# A minibinder at the surface of a STAS/SEC14 domain protein

The target was a STAS/SEC14 domain-containing protein from Alteromonadales.

Target sequence: MKQHGSYQLELRDRTIIVRFTAAWNRETAESMCRDFLELAQTLAAKPWACLVDLRDWGLGGPEVMEPIFEVNHWCAANNQQFEAVVCSKQLQQFFIQQLHTALPNTESRFFETEAEALDWLNDKGFC

Starting minibinder: SLEELYERLMKLVSNMFYEFPYEFFGMADTFQELINAIKAGGDEEYIKRRIDELEEIYEELKAQ

Every structure and binding effect described here was predicted by computation, not measured.

## Around the target's glycine-rich loop

The first trial changed the binder's tyrosine 18 to histidine and alanine 28 to glutamate. Tyr18 had rested against target Gln98 and hydrogen-bonded to it, while Ala28 had only grazed target Leu59 and Leu91. Relative to the starting design, the pair kept predicted affinity at about baseline. His18 retained the hydrogen bond without the packing, and Glu28 reached Leu59, so a small loss and a small gain may have cancelled. The starting design remained the current lead.

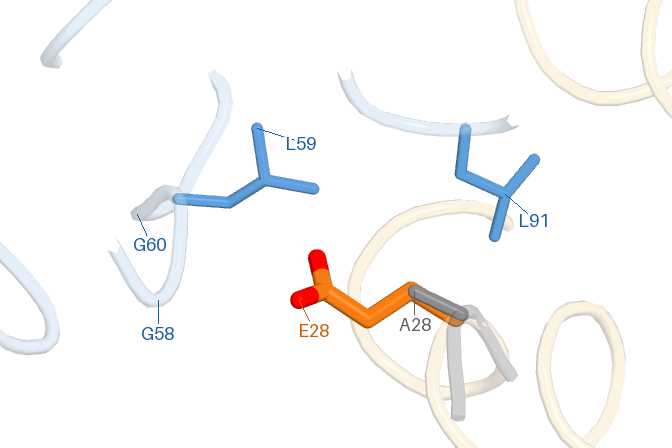
Alanine 28 to glutamate, with the old side chain in gray, the new in orange, and target Gly58, Leu59, Gly60 and Leu91 in blue. Dashes in these pictures mark polar contacts in a single prediction; the text goes by what most predictions agree on, which may be fewer bonds.

The second trial changed phenylalanine 17 to tryptophan in the binder's first helix, where the ring had touched target Met65, Phe94, Phe95 and Gln98. With this change, modelled affinity slipped. Trp17 hydrogen-bonded to the backbone of target Gly60, but binder Tyr18 lost target Gln98 and binder Tyr22 lost target Pro62. The larger ring probably fitted at its neighbours' expense.

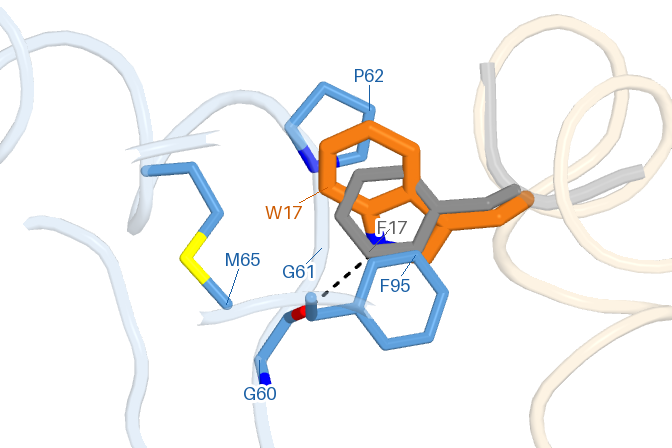
Phenylalanine 17 to tryptophan beside target Gly60, Pro62, Met65 and Phe95, with the old binder superimposed on the new pose.

In the third trial the binder's second helix was altered by changing phenylalanine 25 to tryptophan, at a site facing target Gly60, Gly61, Pro62 and Phe95. Its computed grip loosened. Trp25 met the same partners, so the contacts did not explain the loss.

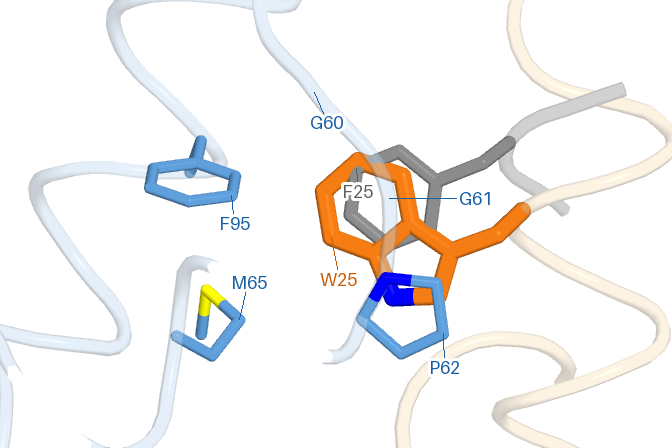
Phenylalanine 25 to tryptophan near target Gly60, Gly61, Pro62 and Phe95.

## Target Lys89 to Phe95 and the neighbouring loop

The fourth trial changed asparagine 15 to aspartate and glutamine 32 to asparagine. Asn15 had no lasting partner; Gln32, in the second helix, had lain against target Lys89 and hydrogen-bonded to the backbone of target Leu91. Against the current lead, the pair raised predicted affinity, and both changes were carried forward.

Asn32 kept the backbone bond and now leaned on Leu91. The binder also shifted: its Val13 reached target Phe95, and its Phe17 exchanged target Phe94 and Gln98 for Gly60 and Gly61, while its Tyr18 lost the bond to Gln98. This reseating may have been the benefit, but neither change could be credited alone.

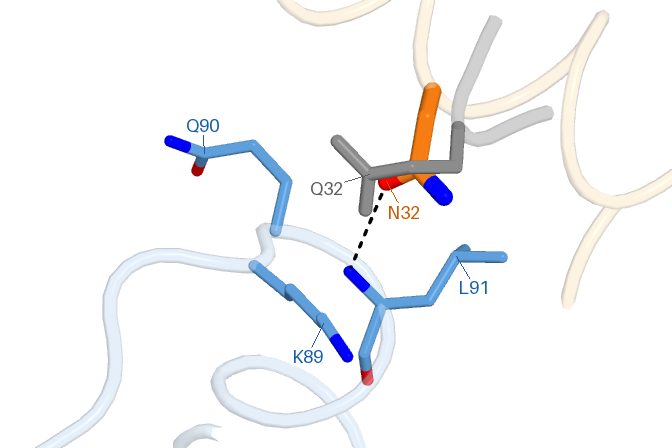
Glutamine 32 to asparagine beside target Lys89, Gln90 and Leu91.

The fifth trial changed methionine 10 to glutamine, at a first-helix position touching target Phe94. Expected affinity was essentially preserved, and the change was not kept. Gln10 still met Phe94, suggesting that this contact did not require a wholly nonpolar side chain.

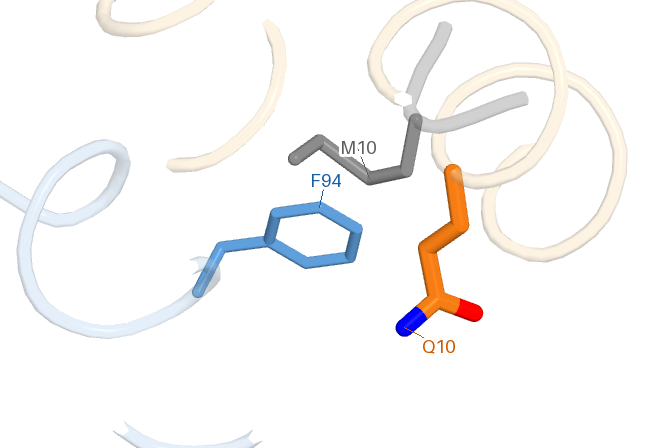
Methionine 10 to glutamine next to target Phe94.

In the sixth trial the binder was altered by changing asparagine 32 to arginine, replacing the amide bonded to the backbone of target Leu91. Its predicted grip was greatly loosened. No reliable bound arrangement emerged, so new contacts could not be assigned. A long, positive side chain plausibly suited neither that backbone nor the nearby target Lys89.

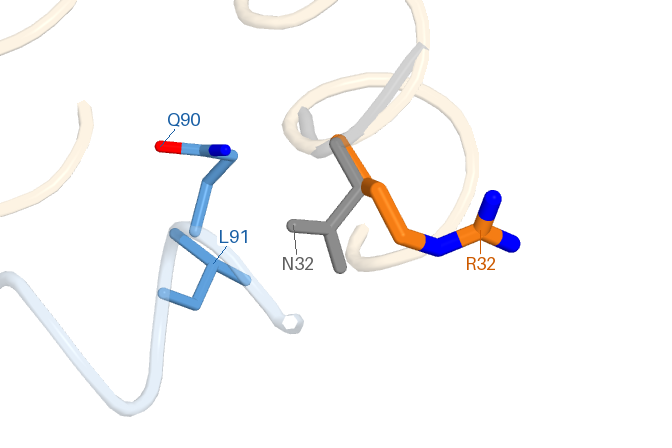
Asparagine 32 to arginine near target Gln90 and Leu91, with the variant superimposed on the earlier design's pose.

The seventh trial changed valine 13 to phenylalanine in the first helix, where the valine had nestled among target Leu91, Phe94 and Phe95. With the current lead as baseline, this sharply lowered computed affinity. The binder could not be placed with confidence, probably because an aromatic ring overfilled a space bounded by bulky target side chains.

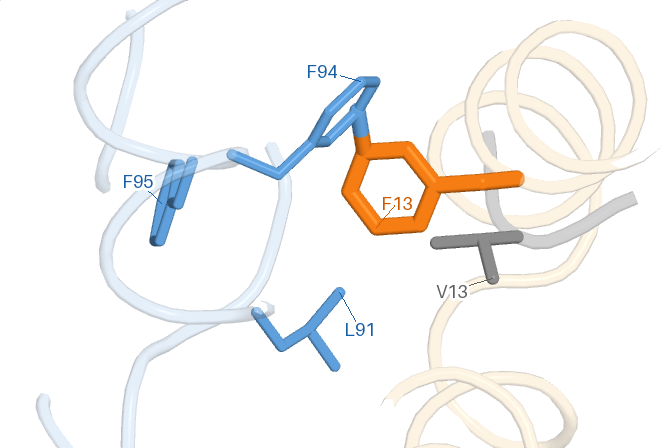
Valine 13 to phenylalanine among target Leu91, Phe94 and Phe95.

The eighth trial changed phenylalanine 17 to leucine, removing a ring that now spanned target Gly60, Gly61, Pro62, Met65 and Phe95. Here modelled affinity fell steeply, and the structure of the complex became uncertain. Glycines leave their backbone open to a flat ring, which a smaller, branched leucine probably could not imitate.

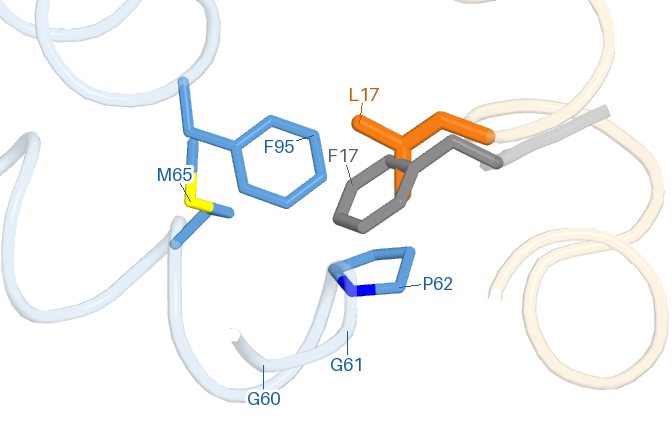
Phenylalanine 17 to leucine beside target Gly60, Gly61, Pro62, Met65 and Phe95.

The ninth trial altered the binder by changing valine 13 to isoleucine, again opposite target Leu91, Phe94 and Phe95. Its expected grip weakened. Ile13 kept the same partners, but the losses with both isoleucine and phenylalanine suggested a site with little room for even one more carbon.

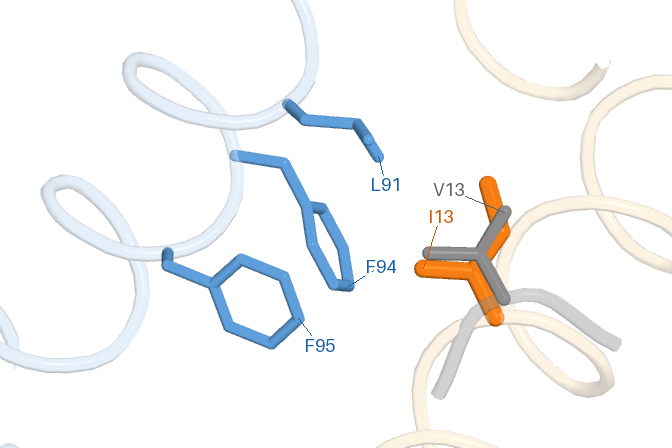
Valine 13 to isoleucine among target Leu91, Phe94 and Phe95.

The tenth trial changed valine 13 to glycine and, in the second helix, phenylalanine 24 to leucine. Both residues had touched target Leu91 and Phe95, and the valine also Phe94. Compared with the current lead, the pair greatly lowered predicted affinity and left no dependable model of the complex. Both changes removed nonpolar surface from the same patch, a likely cause, although their shares could not be separated.

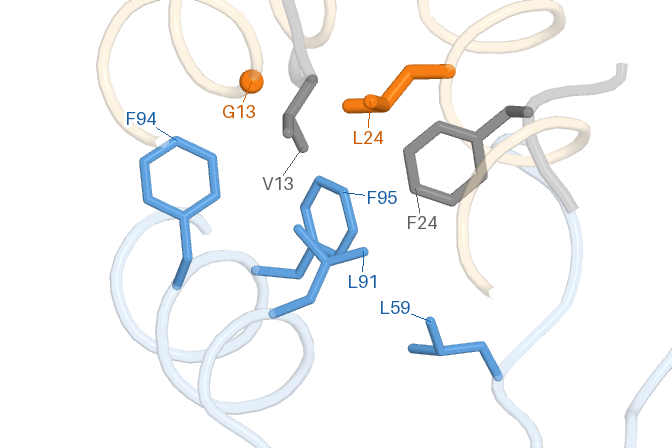
Valine 13 to glycine and phenylalanine 24 to leucine, with target Leu59, Leu91, Phe94 and Phe95.

The eleventh trial changed phenylalanine 17 to tryptophan and asparagine 32 to glutamine. Phe17 had covered the target's glycine loop and adjoining side chains, and Asn32 had bonded to target Leu91. With both changes made, computed affinity slipped. Trp17 again bonded to the backbone of target Gly60, and Gln32 touched target Lys89 and Gln90 and bonded to the backbone of Gln90 and Leu91, but binder Phe31 lost Leu91. Given the second trial, tryptophan probably contributed to the decline.

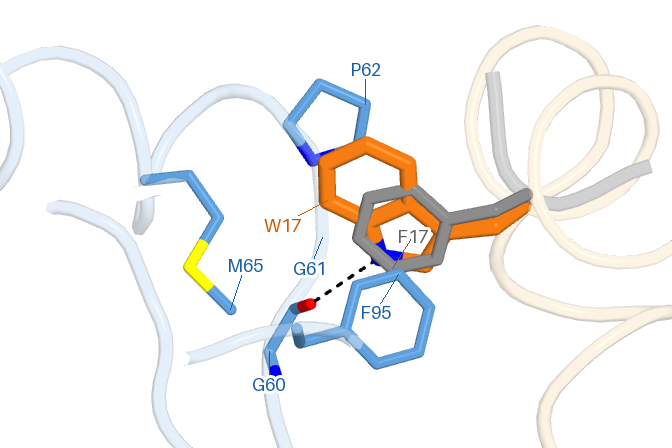
Phenylalanine 17 to tryptophan beside target Gly60, Gly61, Pro62, Met65 and Phe95.

## The margins of the interface

In the twelfth trial the binder was altered by changing tyrosine 22 to aspartate and methionine 27 to tyrosine, second-helix positions without persistent target contact in the current lead. Its predicted grip tightened, and both changes were kept. Neither new residue engaged the target steadily, although binder Asn32 gained a hydrogen bond to the backbone of target Gln90. The effect was presumably indirect; an aspartate near the start of a helix can stabilize it, but neither change was tested alone.

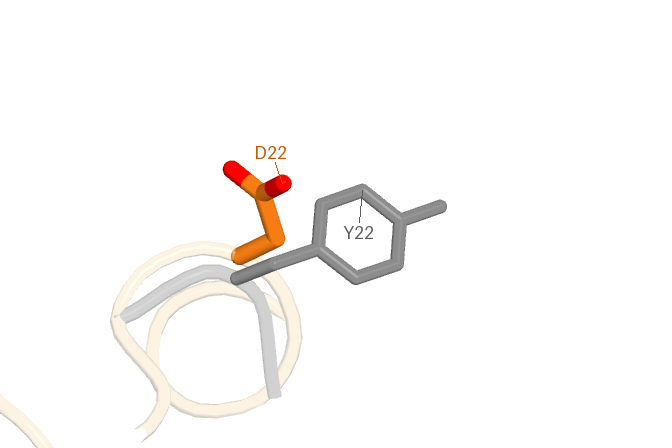
Tyrosine 22 to aspartate, with no target residue close enough to be drawn.

The thirteenth trial changed methionine 10 to isoleucine, opposite target Phe94. Against the current lead, this held modelled affinity near baseline, and methionine stayed. Ile10 still touched Phe94, while target Leu91 gained binder Ile35 and lost binder Phe31. As with glutamine, position 10 appeared tolerant.

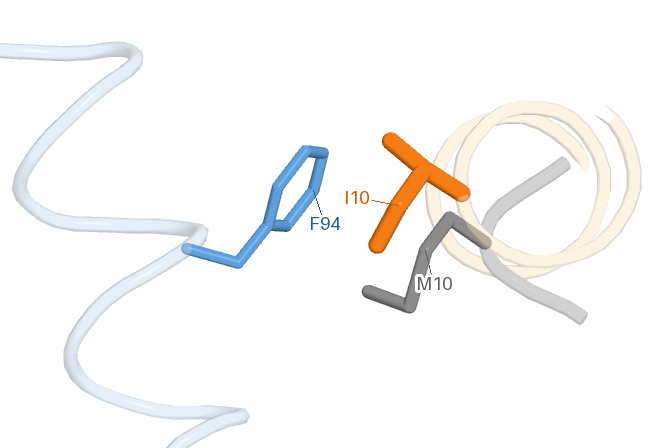
Methionine 10 to isoleucine next to target Phe94.

The fourteenth trial changed asparagine 36 to serine, at a second-helix position that had only brushed target Gln90. Expected affinity was roughly preserved, and the current lead stood. Ser36 made equally faint contact, so there was probably little to gain or lose.

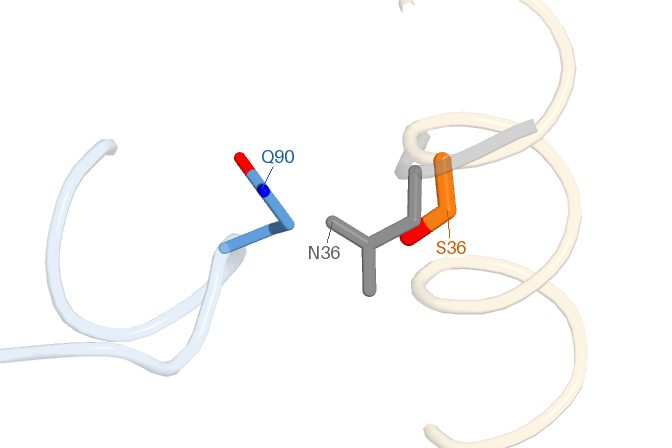
Asparagine 36 to serine near target Gln90.

## The glycine loop and the backbone at target Gln90

The fifteenth trial altered the binder by changing phenylalanine 17 to methionine and lysine 39 to arginine. Phe17 had bridged the target's glycine loop and Phe95; Lys39, in the second helix, had lain against target Gln90 and hydrogen-bonded to it. The computed grip loosened severely, and no trustworthy placement was found. Loss of the ring was a likely cause, as with leucine, but the arginine could also have contributed.

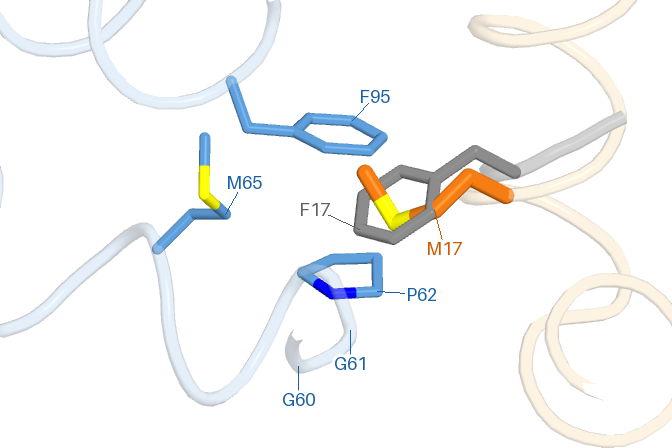
Phenylalanine 17 to methionine beside target Gly60, Gly61, Pro62, Met65 and Phe95.

The sixteenth trial changed asparagine 32 to glutamate. The asparagine had touched target Leu91 and bonded to the backbone of Gln90 and Leu91. With the current lead as baseline, this greatly raised predicted affinity, and the change was carried forward.

Glu32 kept those backbone bonds and lay along target Lys89 and Gln90, while binder Ile35 gained target Leu91. Glutamine had met the same partners in the eleventh trial, which pointed to charge as the advantage. A carboxylate suits the exposed backbone NH groups at the start of a helix, as at Gln90 and Leu91, and Lys89 may have added attraction. This reading also fitted the loss with arginine.

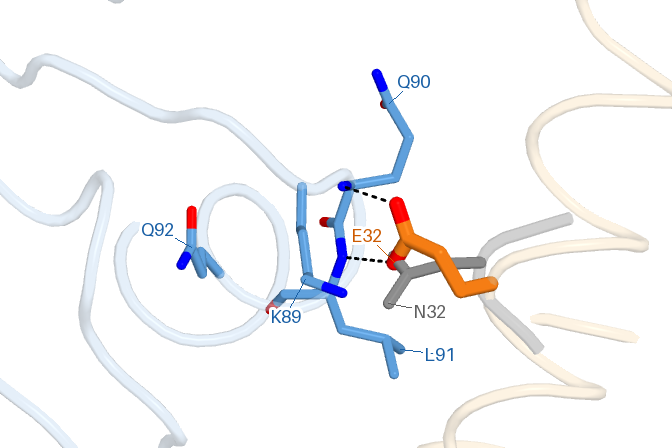
Asparagine 32 to glutamate beside target Lys89, Gln90, Leu91 and Gln92.

The seventeenth trial changed phenylalanine 17 to leucine and phenylalanine 31 to tryptophan. The first ring had covered the target's glycine loop, Pro62, Met65 and Phe95, and the second had touched target Leu91. With this pair, modelled affinity dropped steeply. Trp31 still met Leu91, but Leu17 reached only Phe95, and binder Val13 and Ser14 also lost contacts. Without its ring, the first helix had apparently become poorly seated, though an effect of Trp31 could not be excluded.

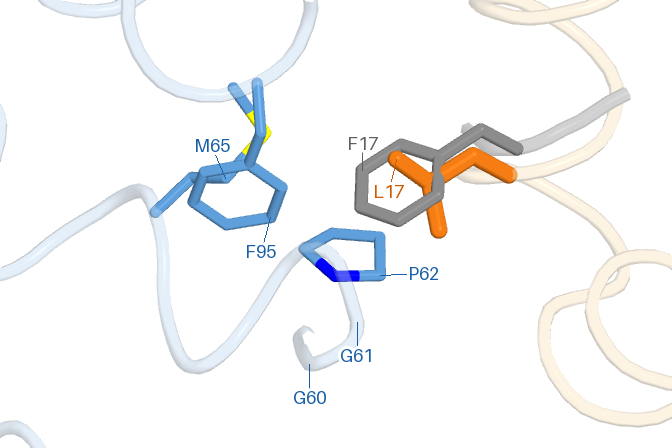
Phenylalanine 17 to leucine beside target Gly60, Gly61, Pro62, Met65 and Phe95.

In the eighteenth trial the binder was altered by changing phenylalanine 17 to glutamine and tyrosine 18 to arginine. Phe17 had covered that same patch, and Tyr18 had rested on target Pro62. The predicted grip loosened. Gln17 bonded to the backbone of target Gly60 and touched Gly61 and Phe95, but lost Pro62 and Met65, while Arg18 scarcely reached Pro62. The new hydrogen bond probably did not repay the lost aromatic packing.

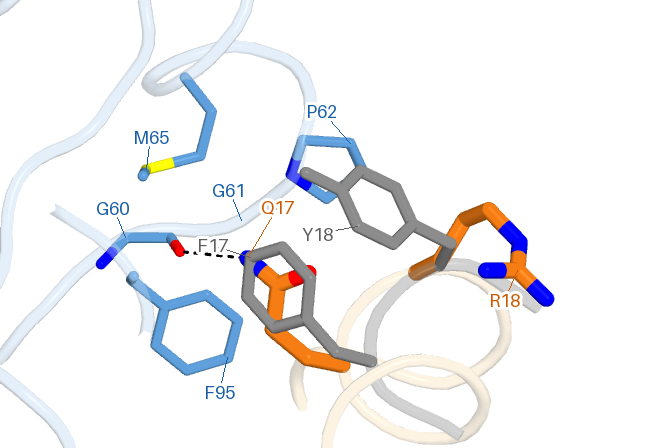
Phenylalanine 17 to glutamine and tyrosine 18 to arginine, with target Gly60, Gly61, Pro62, Met65 and Phe95.

## The interface as a whole

The best design came from the sixteenth trial. It differed from the start by Asp15, Asp22, Tyr27 and Glu32, had a confidently modelled interface, and was predicted to bind far better.

Final minibinder: SLEELYERLMKLVSDMFYEFPDEFFGYADTFEELINAIKAGGDEEYIKRRIDELEEIYEELKAQ

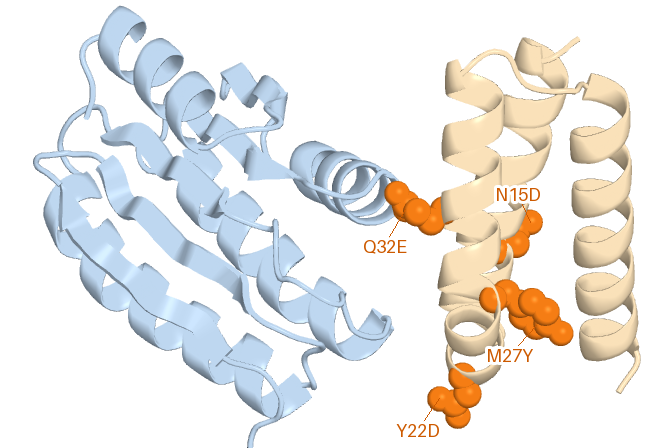
The final complex, with the target in pale blue, the binder in pale orange, and side chains that differ from the start as orange spheres.

The predictions favored a closely fitted nonpolar core with an acidic anchor beside it. Binder position 17 was best served by phenylalanine, spanning the target's glycine loop, Pro62, Met65 and Phe95, and position 13 by valine, against target Leu91, Phe94 and Phe95. Binder Phe24, Phe25 and Phe31 flanked this core, and no variant replacing them helped. Position 32 favored glutamate, bonded to the target backbone beside Lys89.

Binder positions 10 and 36 tolerated the changes tried, while Asp15, Asp22 and Tyr27 were supported only as members of pairs. The predictions argued against enlarging Val13, stripping bulk from positions 13 and 24 together, placing tryptophan at 17 or 25, removing the ring at 17, or putting arginine at 32.